# Antibody Fv design against a Rubrobacter receiver domain

The target is the cyclic-phosphate processing Receiver domain-containing protein from Rubrobacter.

Target sequence: METRNQNAAESPVRLWLDDLRPVPDGWTWVKTVEEAVSLIENGRVAEASLDHDLGEGTQEGHRLVLWMAEHGLWPSEAISVHSSNPPGAERMCAVIERYGPYRRIRGTRRFVAVM

Starting Fv, with heavy (HC) and light (LC) chains each numbered sequentially: VH: EVQLVQSGAEVKKPGASVKVSCKASGYDFEFSFMYWVRQAPGQGLEWIGEIDPWDGKTNFNEKFKSRATLTVDTSTSTAYLELSSLRSEDTAVYYCARGLNFSYWGQGTLVTVSS VL: DIQMTQSPSSLSASVGDRVTITCKASQNIYSWLAWFQQKPGKAPKGLIYSASSLQSGVPSRFSGSGSGTDFTLTISSLQPEDFATYYCQQQYSIPYTFGQGTKVEIK

Predicted starting complex, target first:
Amino acid sequence: METRNQNAAESPVRLWLDDLRPVPDGWTWVKTVEEAVSLIENGRVAEASLDHDLGEGTQEGHRLVLWMAEHGLWPSEAISVHSSNPPGAERMCAVIERYGPYRRIRGTRRFVAVM
Amino acid sequence: EVQLVQSGAEVKKPGASVKVSCKASGYDFEFSFMYWVRQAPGQGLEWIGEIDPWDGKTNFNEKFKSRATLTVDTSTSTAYLELSSLRSEDTAVYYCARGLNFSYWGQGTLVTVSS
Amino acid sequence: DIQMTQSPSSLSASVGDRVTITCKASQNIYSWLAWFQQKPGKAPKGLIYSASSLQSGVPSRFSGSGSGTDFTLTISSLQPEDFATYYCQQQYSIPYTFGQGTKVEIK
């Protein structure tokens, strides 16, 4: 079995949370809240882009944002909401704006770390 | 500090309804789910349901769905559980709990249903 | 509904003992498992979330492990204040079901 030494060599993760929409080049695709939590807990996520609607029988994206707020664990550089569900996206953005260590890019659903 | 303070003990007859209140302080009430859990004397814990104070959306354990109503009053930071058509087996301590990890609990409200 | 089965239902132990309690889920809940402590007449108190993450203010003698369907709570050196009933709860899907409890009693 090959020894995993990836934590020491790996650079920041760019996390794409979406059950259906294709991941952008260079991003890590996860389809569920629990997969996203696993990566964020490791402290290596620099940026995340989050959908709200993640399919039937699984937790929705706003639960991830609430989890991050409750534990004070956030992507280190930036977070975005790319959901086409306006009430869900509004809820996620409100939590990020209130509790996240970011400022919102005007006119967008993108938040960047405060220096 | 986060506090959840529940209304006092109730004695009810079968067929009646009860409404238990849970007043929250020490956090932004609208940004955290409120859960309701009960415990019959000498028994384990049973999840009743949840309410998102942001929009009032609820989810229930199907066992209670036809008889339970969860509401919030954001102006007073108070959550309510109403349980109708009470039976003797509804005799229990009813708890509110805040946050996705059930991190903060109210002191409990004993509801006794007896003829 | 996801059934949560705890073992043992009760145990007797002495101060200083290592105590292990197990919890088994009827289906994969990944790491969405919490542990609670409850003393008579009191509300439950959170100990562990996400299977292994210690709640703030909880002594380090408490630890949790496991993922998927099999989970363990360990108390490395039992103290007098640890005699209580312990519950696991899956937080993966509604209804968020609890195990039946494990009562830890003084030997």

Every structure and binding outcome described here comes from computational prediction, and none has been measured.

## CDR-H2 and the LC loops

The first candidate, HC E50L in CDR-H2, is predicted to bind more weakly than the starting Fv, which remains the parent sequence. HC Glu50 forms a salt bridge with target Arg63, and with leucine there the complex cannot be modelled reliably. The likely cost is the loss of a negative charge beside the arginine.

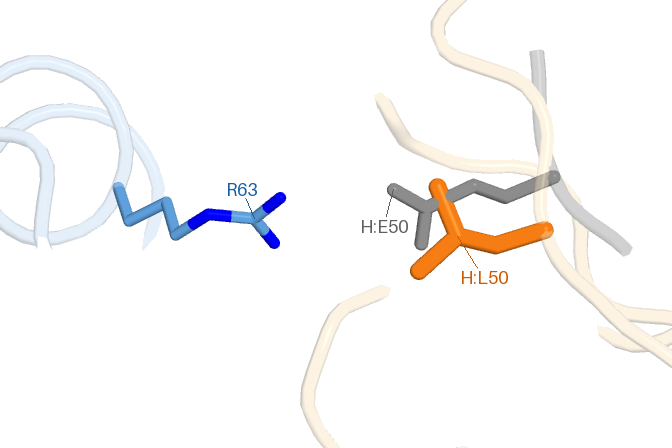
HC E50L beside target Arg63, with the old side chain in gray, the new one in orange and the target residue in blue. Dashes in these pictures mark polar contacts in a single prediction; the text follows the consensus of the predictions, so the two can differ.

Combining LC Y30N in CDR-L1 with LC S93G and P95R in CDR-L3 is predicted to boost binding. LC Asn30 rests against target Glu34 as the tyrosine does, and adds a hydrogen bond to it. Where LC Ser93 has no persistent contact, the glycine backbone hydrogen-bonds to target Gln59, perhaps because glycine allows more loop conformations. Neither residue at LC position 95 steadily engages the target. The individual contributions are unresolved here, and all three changes enter the parent sequence.

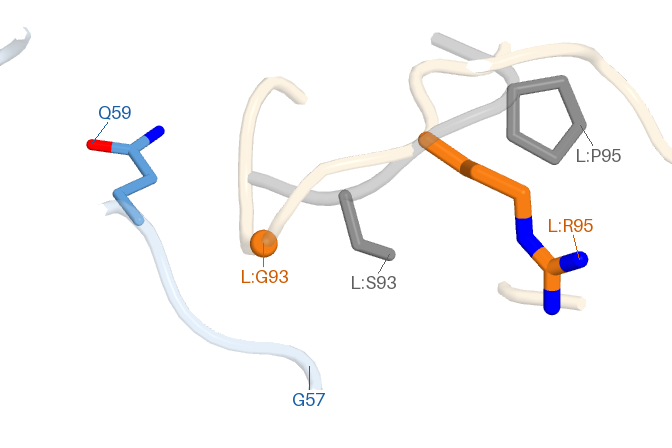
LC S93G and P95R, shown with target Gly57 and Gln59.

## CDR-H1, CDR-L3 and the LC framework

HC D28Y, in CDR-H1, scores far below the parent sequence. HC Asp28 makes a salt bridge with target Arg98 and a hydrogen bond to target Tyr99, whereas the tyrosine candidate has no well-defined binding mode. A bulky, neutral ring is probably a poor substitute for a compact carboxylate at this site.

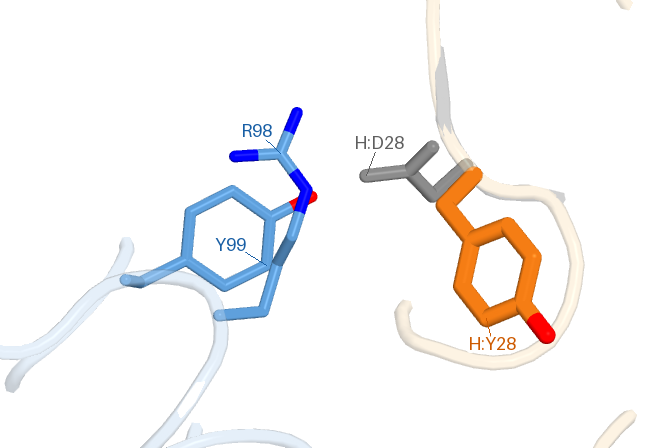
HC D28Y next to target Arg98 and Tyr99.

With HC F31Y and F33Y, both in CDR-H1, the Fv is predicted to bind more tightly. HC Phe33 lies against target His62, Arg63 and Leu66; tyrosine keeps the packing on Arg63 and Leu66 and hydrogen-bonds to His62. HC Tyr31 still covers target Val95 and Tyr99 but loses the phenylalanine's contacts with Ala94 and Arg98. Nearby, HC Tyr35 gains a hydrogen bond to target Arg63. The pair may help by adding polar contacts while preserving aromatic packing, and both changes are carried forward.

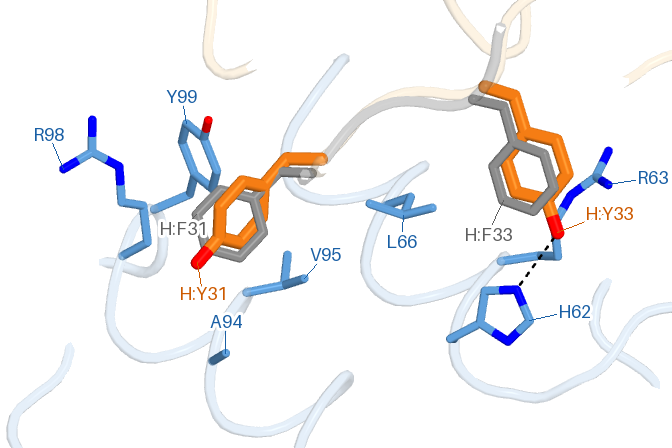
HC F31Y and F33Y among target His62, Arg63, Leu66, Val95 and Tyr99.

Pairing HC Y33K with LC Y96W in CDR-L3 is predicted to diminish binding sharply. In the parent sequence, HC Tyr33 engages target His62, Arg63 and Leu66, and LC Tyr96 hydrogen-bonds to that same arginine. The candidate cannot be placed with confidence. Lysine would bring like charge toward target Arg63 and tryptophan lacks the tyrosine hydroxyl, so either change could be responsible.

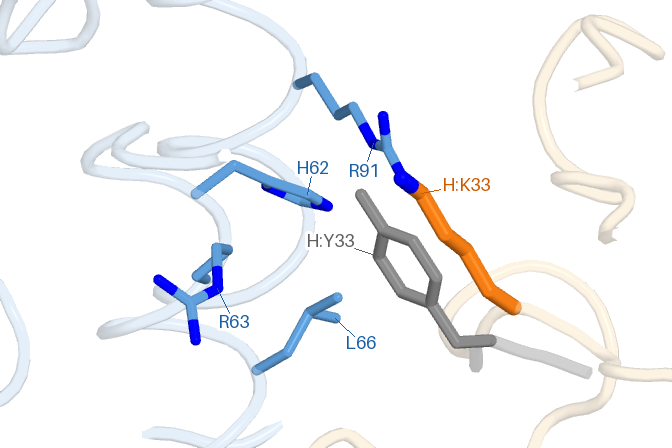
HC Y33K with target His62, Arg63, Leu66 and Arg91.

The framework change LC Y49H leaves predicted binding about the same and is not adopted. Both rings sit against target His71, and the histidine also forms a hydrogen bond to it. Such a bond may bring little net gain if it merely replaces bonds to water.

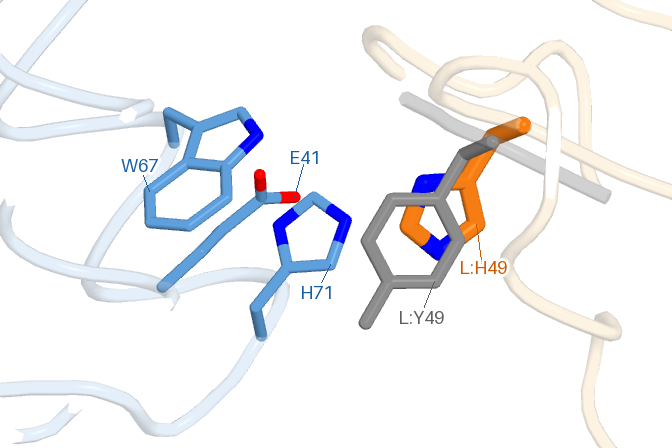
LC Y49H near target Glu41, Trp67 and His71.

Back in CDR-H1, the HC Y33A candidate is predicted to bind much more weakly. Alanine removes both the hydroxyl available to target His62 and the ring that covers target Arg63 and Leu66, and no dependable complex emerges. Since phenylalanine supports a defined interface in the starting Fv, the ring appears to be the more important loss.

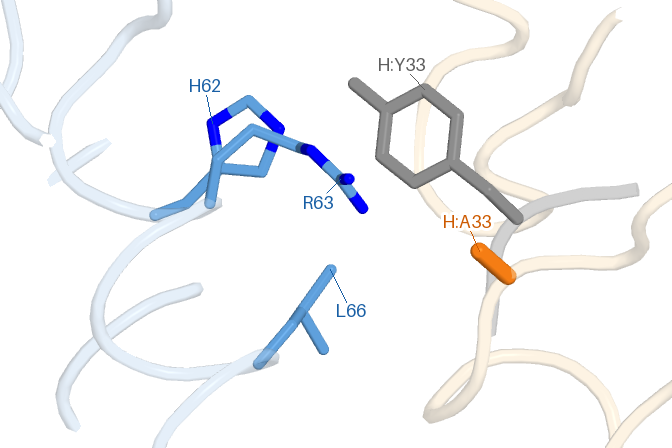
HC Y33A facing target His62, Arg63 and Leu66.

## CDR-H3, CDR-H2 and CDR-L3

A candidate carrying HC G99N and L100H in CDR-H3, plus LC Q91T in CDR-L3, scores below the parent sequence. HC Leu100 nestles among target Arg63, Leu66, Trp67 and Glu70, with a backbone hydrogen bond to Glu70, whereas histidine only grazes Trp67 and Glu70. HC Asn99 meets target Glu70 more fully than glycine does, and LC Thr91 turns a marginal contact with target Gln59 into a backbone hydrogen bond. However, LC Gly93 loses its backbone bond to target Glu34, and LC Ile94 leaves target Thr58. Reduced hydrophobic packing plausibly outweighs the gains.

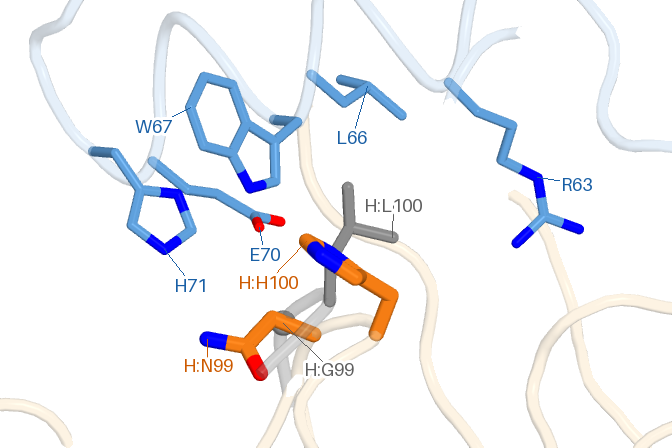
HC L100H and G99N with target Arg63, Leu66, Trp67, Glu70 and His71.

HC K57R in CDR-H2 and LC Y92F in CDR-L3 together score about level with the parent sequence, which is retained. Arginine preserves the lysine's salt bridge to target Glu60, as expected for a swap that keeps the charge. LC Phe92 lacks the tyrosine's steady contact with target Glu34, at no evident net cost.

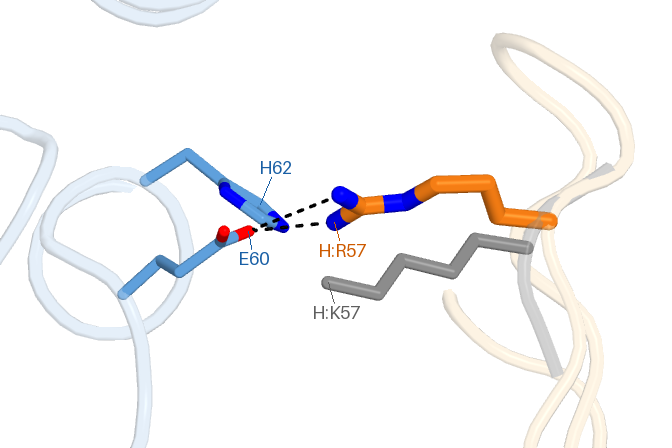
HC K57R alongside target Glu60 and His62.

## HC position 35 and the surrounding loops

A large drop in binding is predicted for HC Y35D in CDR-H1 combined with LC Y49F in the framework. LC Phe49 stays against target His71, but HC Asp35 does not replace the tyrosine's hydrogen bond to target Arg63. HC Leu100 and Asn101 lose their respective hydrogen bonds to target Glu70 and His71, and LC Ile94 parts from target Thr58. A new hydrogen bond from HC Tyr33 to target Arg63 and a salt bridge from HC Arg98 to target Glu70 do not compensate. The short, charged aspartate may unsettle CDR-H3, although its effect is not isolated.

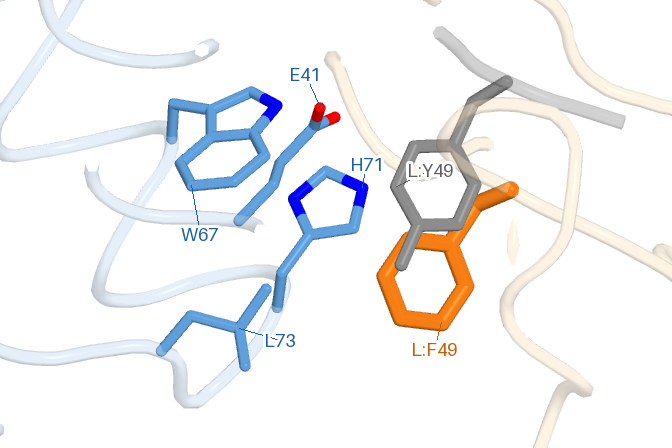
LC Y49F amid target Glu41, Trp67, His71 and Leu73.

HC D28T in CDR-H1, made with LC I94Y and Y96S in CDR-L3, scores far below the parent sequence. The changes remove the HC carboxylate that engages target Arg98 and Tyr99, the LC isoleucine that touches target Thr58 and the LC tyrosine that hydrogen-bonds to target Arg63. The resulting placement is too uncertain to assign new contacts or apportion the loss.

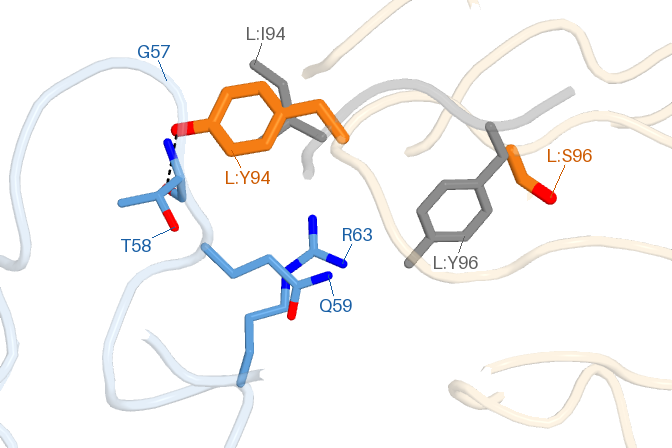
LC I94Y and Y96S with target Gly57, Thr58, Gln59 and Arg63.

The candidate with HC W54D in CDR-H2, LC W32Y in CDR-L1 and LC Q91N in CDR-L3 is predicted to bind far more weakly. In the parent sequence, HC Trp54 lies against target Arg91 and LC Trp32 against target Glu34 and Val37, while LC Gln91 only brushes target Gln59. The candidate yields no reliable arrangement. Losing broad indole surfaces on both chains is a reasonable explanation.

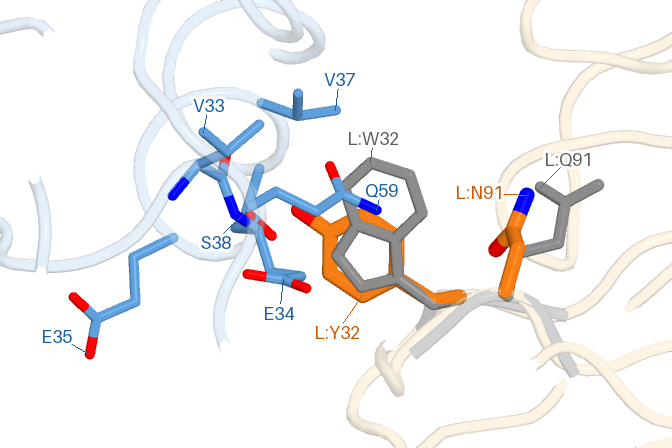
LC W32Y and Q91N, overlaid on the pose of the parent sequence, with target Val33, Glu34, Val37, Ser38 and Gln59.

HC Y35S, together with HC L100F and N101V in CDR-H3, is predicted to diminish binding. HC Ser35 lacks the tyrosine's bond to target Arg63. HC Phe100 retains most of the leucine's packing and the backbone bond to target Glu70, while HC Val101 trades a hydrogen bond to target His71 for packing against Glu70 and His71. Hydrogen bonds appear from HC Asp52 to target His62 and from LC Ser31 to target Glu41, but LC Ile94 loses target Thr58. With so many shifts, no single cause stands out.

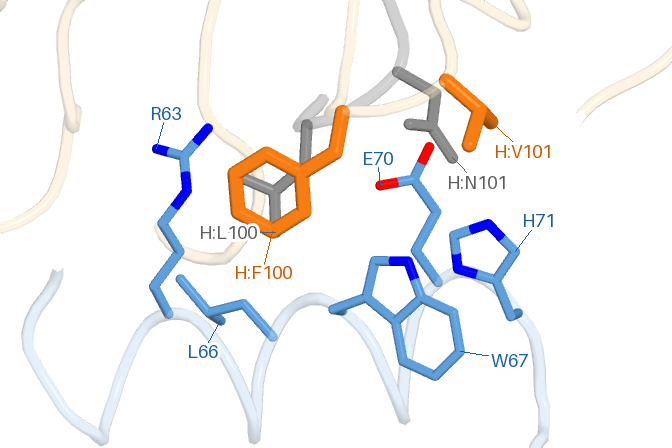
HC L100F and N101V beside target Arg63, Leu66, Trp67, Glu70 and His71.

LC Q55L in CDR-L2 plus the reversion LC G93S scores below the parent sequence. LC position 55 has no lasting target contact before or after. Restoring serine removes the backbone hydrogen bonds from LC Gly93 to target Glu34 and Gln59; HC Tyr35 also loses target Arg63, and LC Ile94 loses target Thr58. This fits a role for glycine in shaping CDR-L3, though an indirect effect of the leucine remains possible.

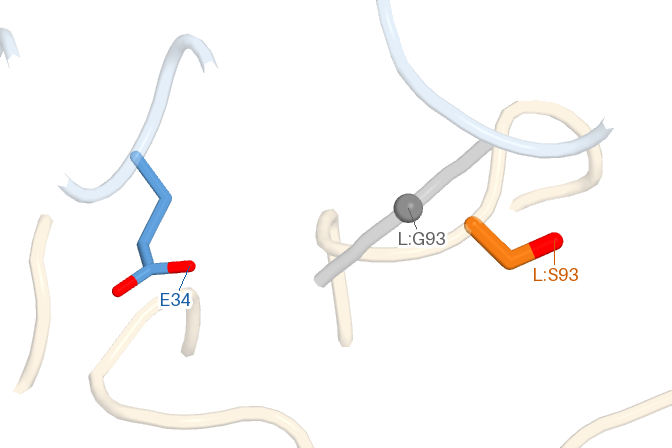
LC G93S near target Glu34.

On its own, HC Y35V gives an Fv that is predicted to bind more weakly. Valine makes no steady target contact, and HC Tyr33 takes over hydrogen bonding to target Arg63. HC Leu100 stops packing against target Trp67 and Glu70, while HC Asn101 exchanges its bond to target His71 for packing and a backbone bond with Glu70. These shifts suggest that the bulk of HC Tyr35 helps position CDR-H3.

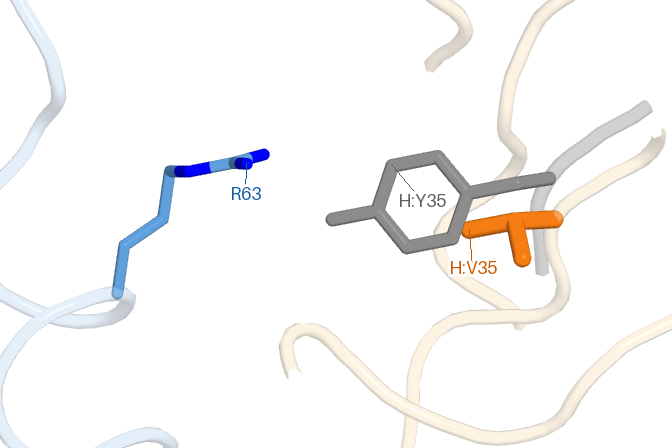
HC Y35V shown with target Arg63.

Predicted binding falls steeply when HC Y35G accompanies HC W54Q. The candidate gives up the tyrosine that bonds to target Arg63 and the tryptophan that covers target Arg91, and its orientation on the target is unresolved. Both rings may support the binding surface, but their contributions cannot be separated here.

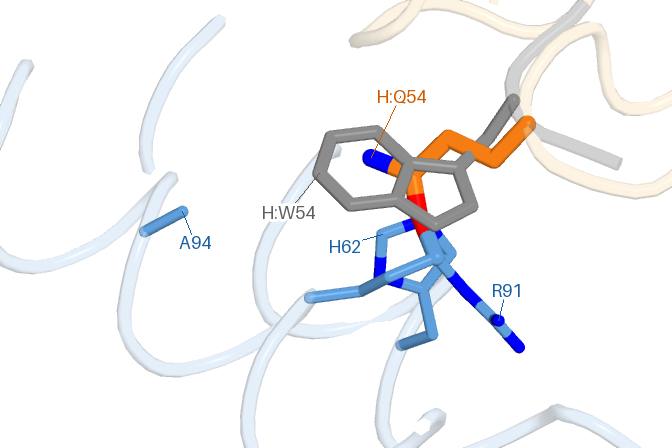
HC W54Q with target His62, Arg91 and Ala94.

## CDR-H1 and CDR-L2

HC D28N in CDR-H1 scores below the parent sequence. Asparagine keeps the hydrogen bond to target Tyr99 but forfeits the salt bridge with target Arg98, and HC Tyr31 loses contact with target Val95. Because asparagine nearly matches aspartate in shape, the result points to the value of the charge. The retained size and hydrogen bond may explain why the penalty is milder than with tyrosine.

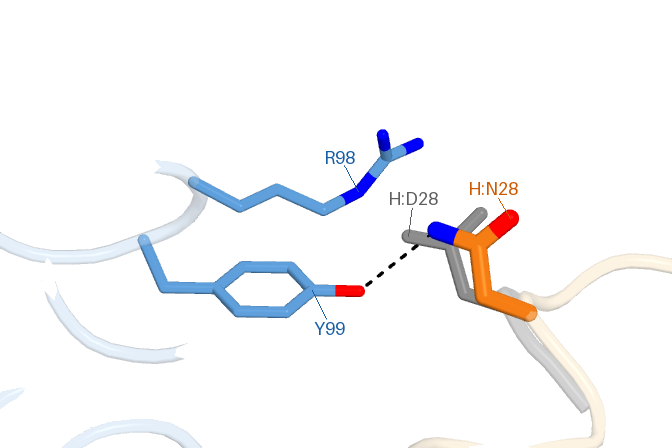
HC D28N beside target Arg98 and Tyr99.

LC S50R in CDR-L2 is predicted to boost binding and joins the parent sequence. Serine offers a hydrogen bond to target Glu41, whereas arginine forms salt bridges with target Glu34 and Glu41, lies along Val37 and hydrogen-bonds to Ser38. Its length and positive charge appear well matched to this acidic helix face. LC Asn30 also gains packing against target Glu34. The improvement comes despite lost hydrogen bonds from HC Tyr35 to target Arg63 and from LC Gly93 to target Glu34.

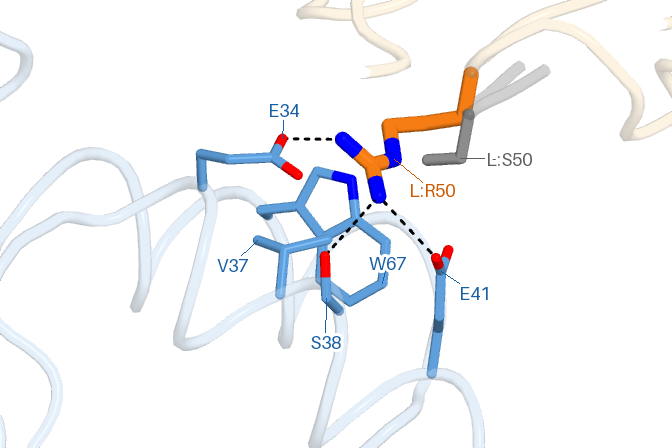
LC S50R with target Glu34, Val37, Ser38, Glu41 and Trp67.

## The interface as a whole

The best design carries HC F31Y and F33Y with LC Y30N, S50R, S93G and P95R. It is predicted to bind far more tightly than the starting Fv, and its interface is modelled with confidence.

Final sequence: VH: EVQLVQSGAEVKKPGASVKVSCKASGYDFEYSYMYWVRQAPGQGLEWIGEIDPWDGKTNFNEKFKSRATLTVDTSTSTAYLELSSLRSEDTAVYYCARGLNFSYWGQGTLVTVSS VL: DIQMTQSPSSLSASVGDRVTITCKASQNINSWLAWFQQKPGKAPKGLIYRASSLQSGVPSRFSGSGSGTDFTLTISSLQPEDFATYYCQQQYGIRYTFGQGTKVEIK

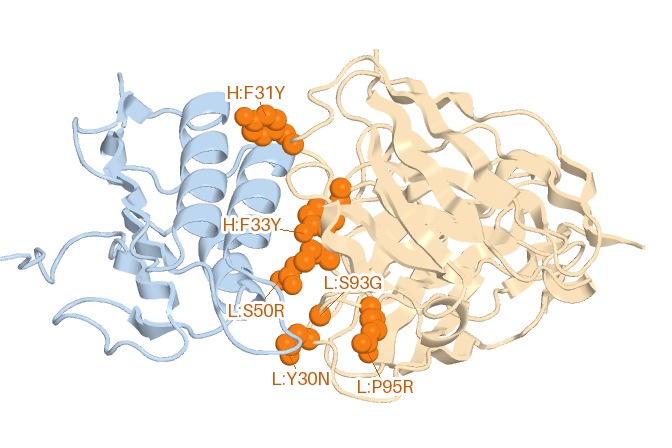
The final complex, with the target in pale blue, the Fv in pale orange and side chains that differ from the start as orange spheres.

The predictions favor a binder that matches the target's charges patch by patch. Acidic HC Asp28, Glu50 and Asp52 meet target Arg98, Arg63 and Arg91, respectively, although HC Asp52 is never varied. Basic side chains suit the acidic sites: LC Arg50 for target Glu34 and Glu41, and lysine or arginine at HC position 57 for target Glu60.

They also favor aromatic or hydrophobic side chains against the helices. HC Tyr33 covers target Arg63 and Leu66 while bonding to His62, HC Tyr31 covers target Val95 and Tyr99, and HC Leu100 sits on target Leu66 and Trp67. HC Trp54 and LC Trp32 add broad contacts, though they are changed only in combinations. Hydrogen bonds from HC Asn101, LC Gly93 and LC Tyr96 reach target His71, Gln59 and Arg63, respectively. HC Tyr35 is preferred to valine, probably for its bulk, since the best design lacks its hydrogen bond. LC position 49 accepts tyrosine or histidine.

On this computed evidence, the changes to avoid are neutralizing HC Asp28 or Glu50 and removing the rings at HC positions 33 and 35. New hydrogen bonds elsewhere do not rescue the candidates that disturb packing around CDR-H3.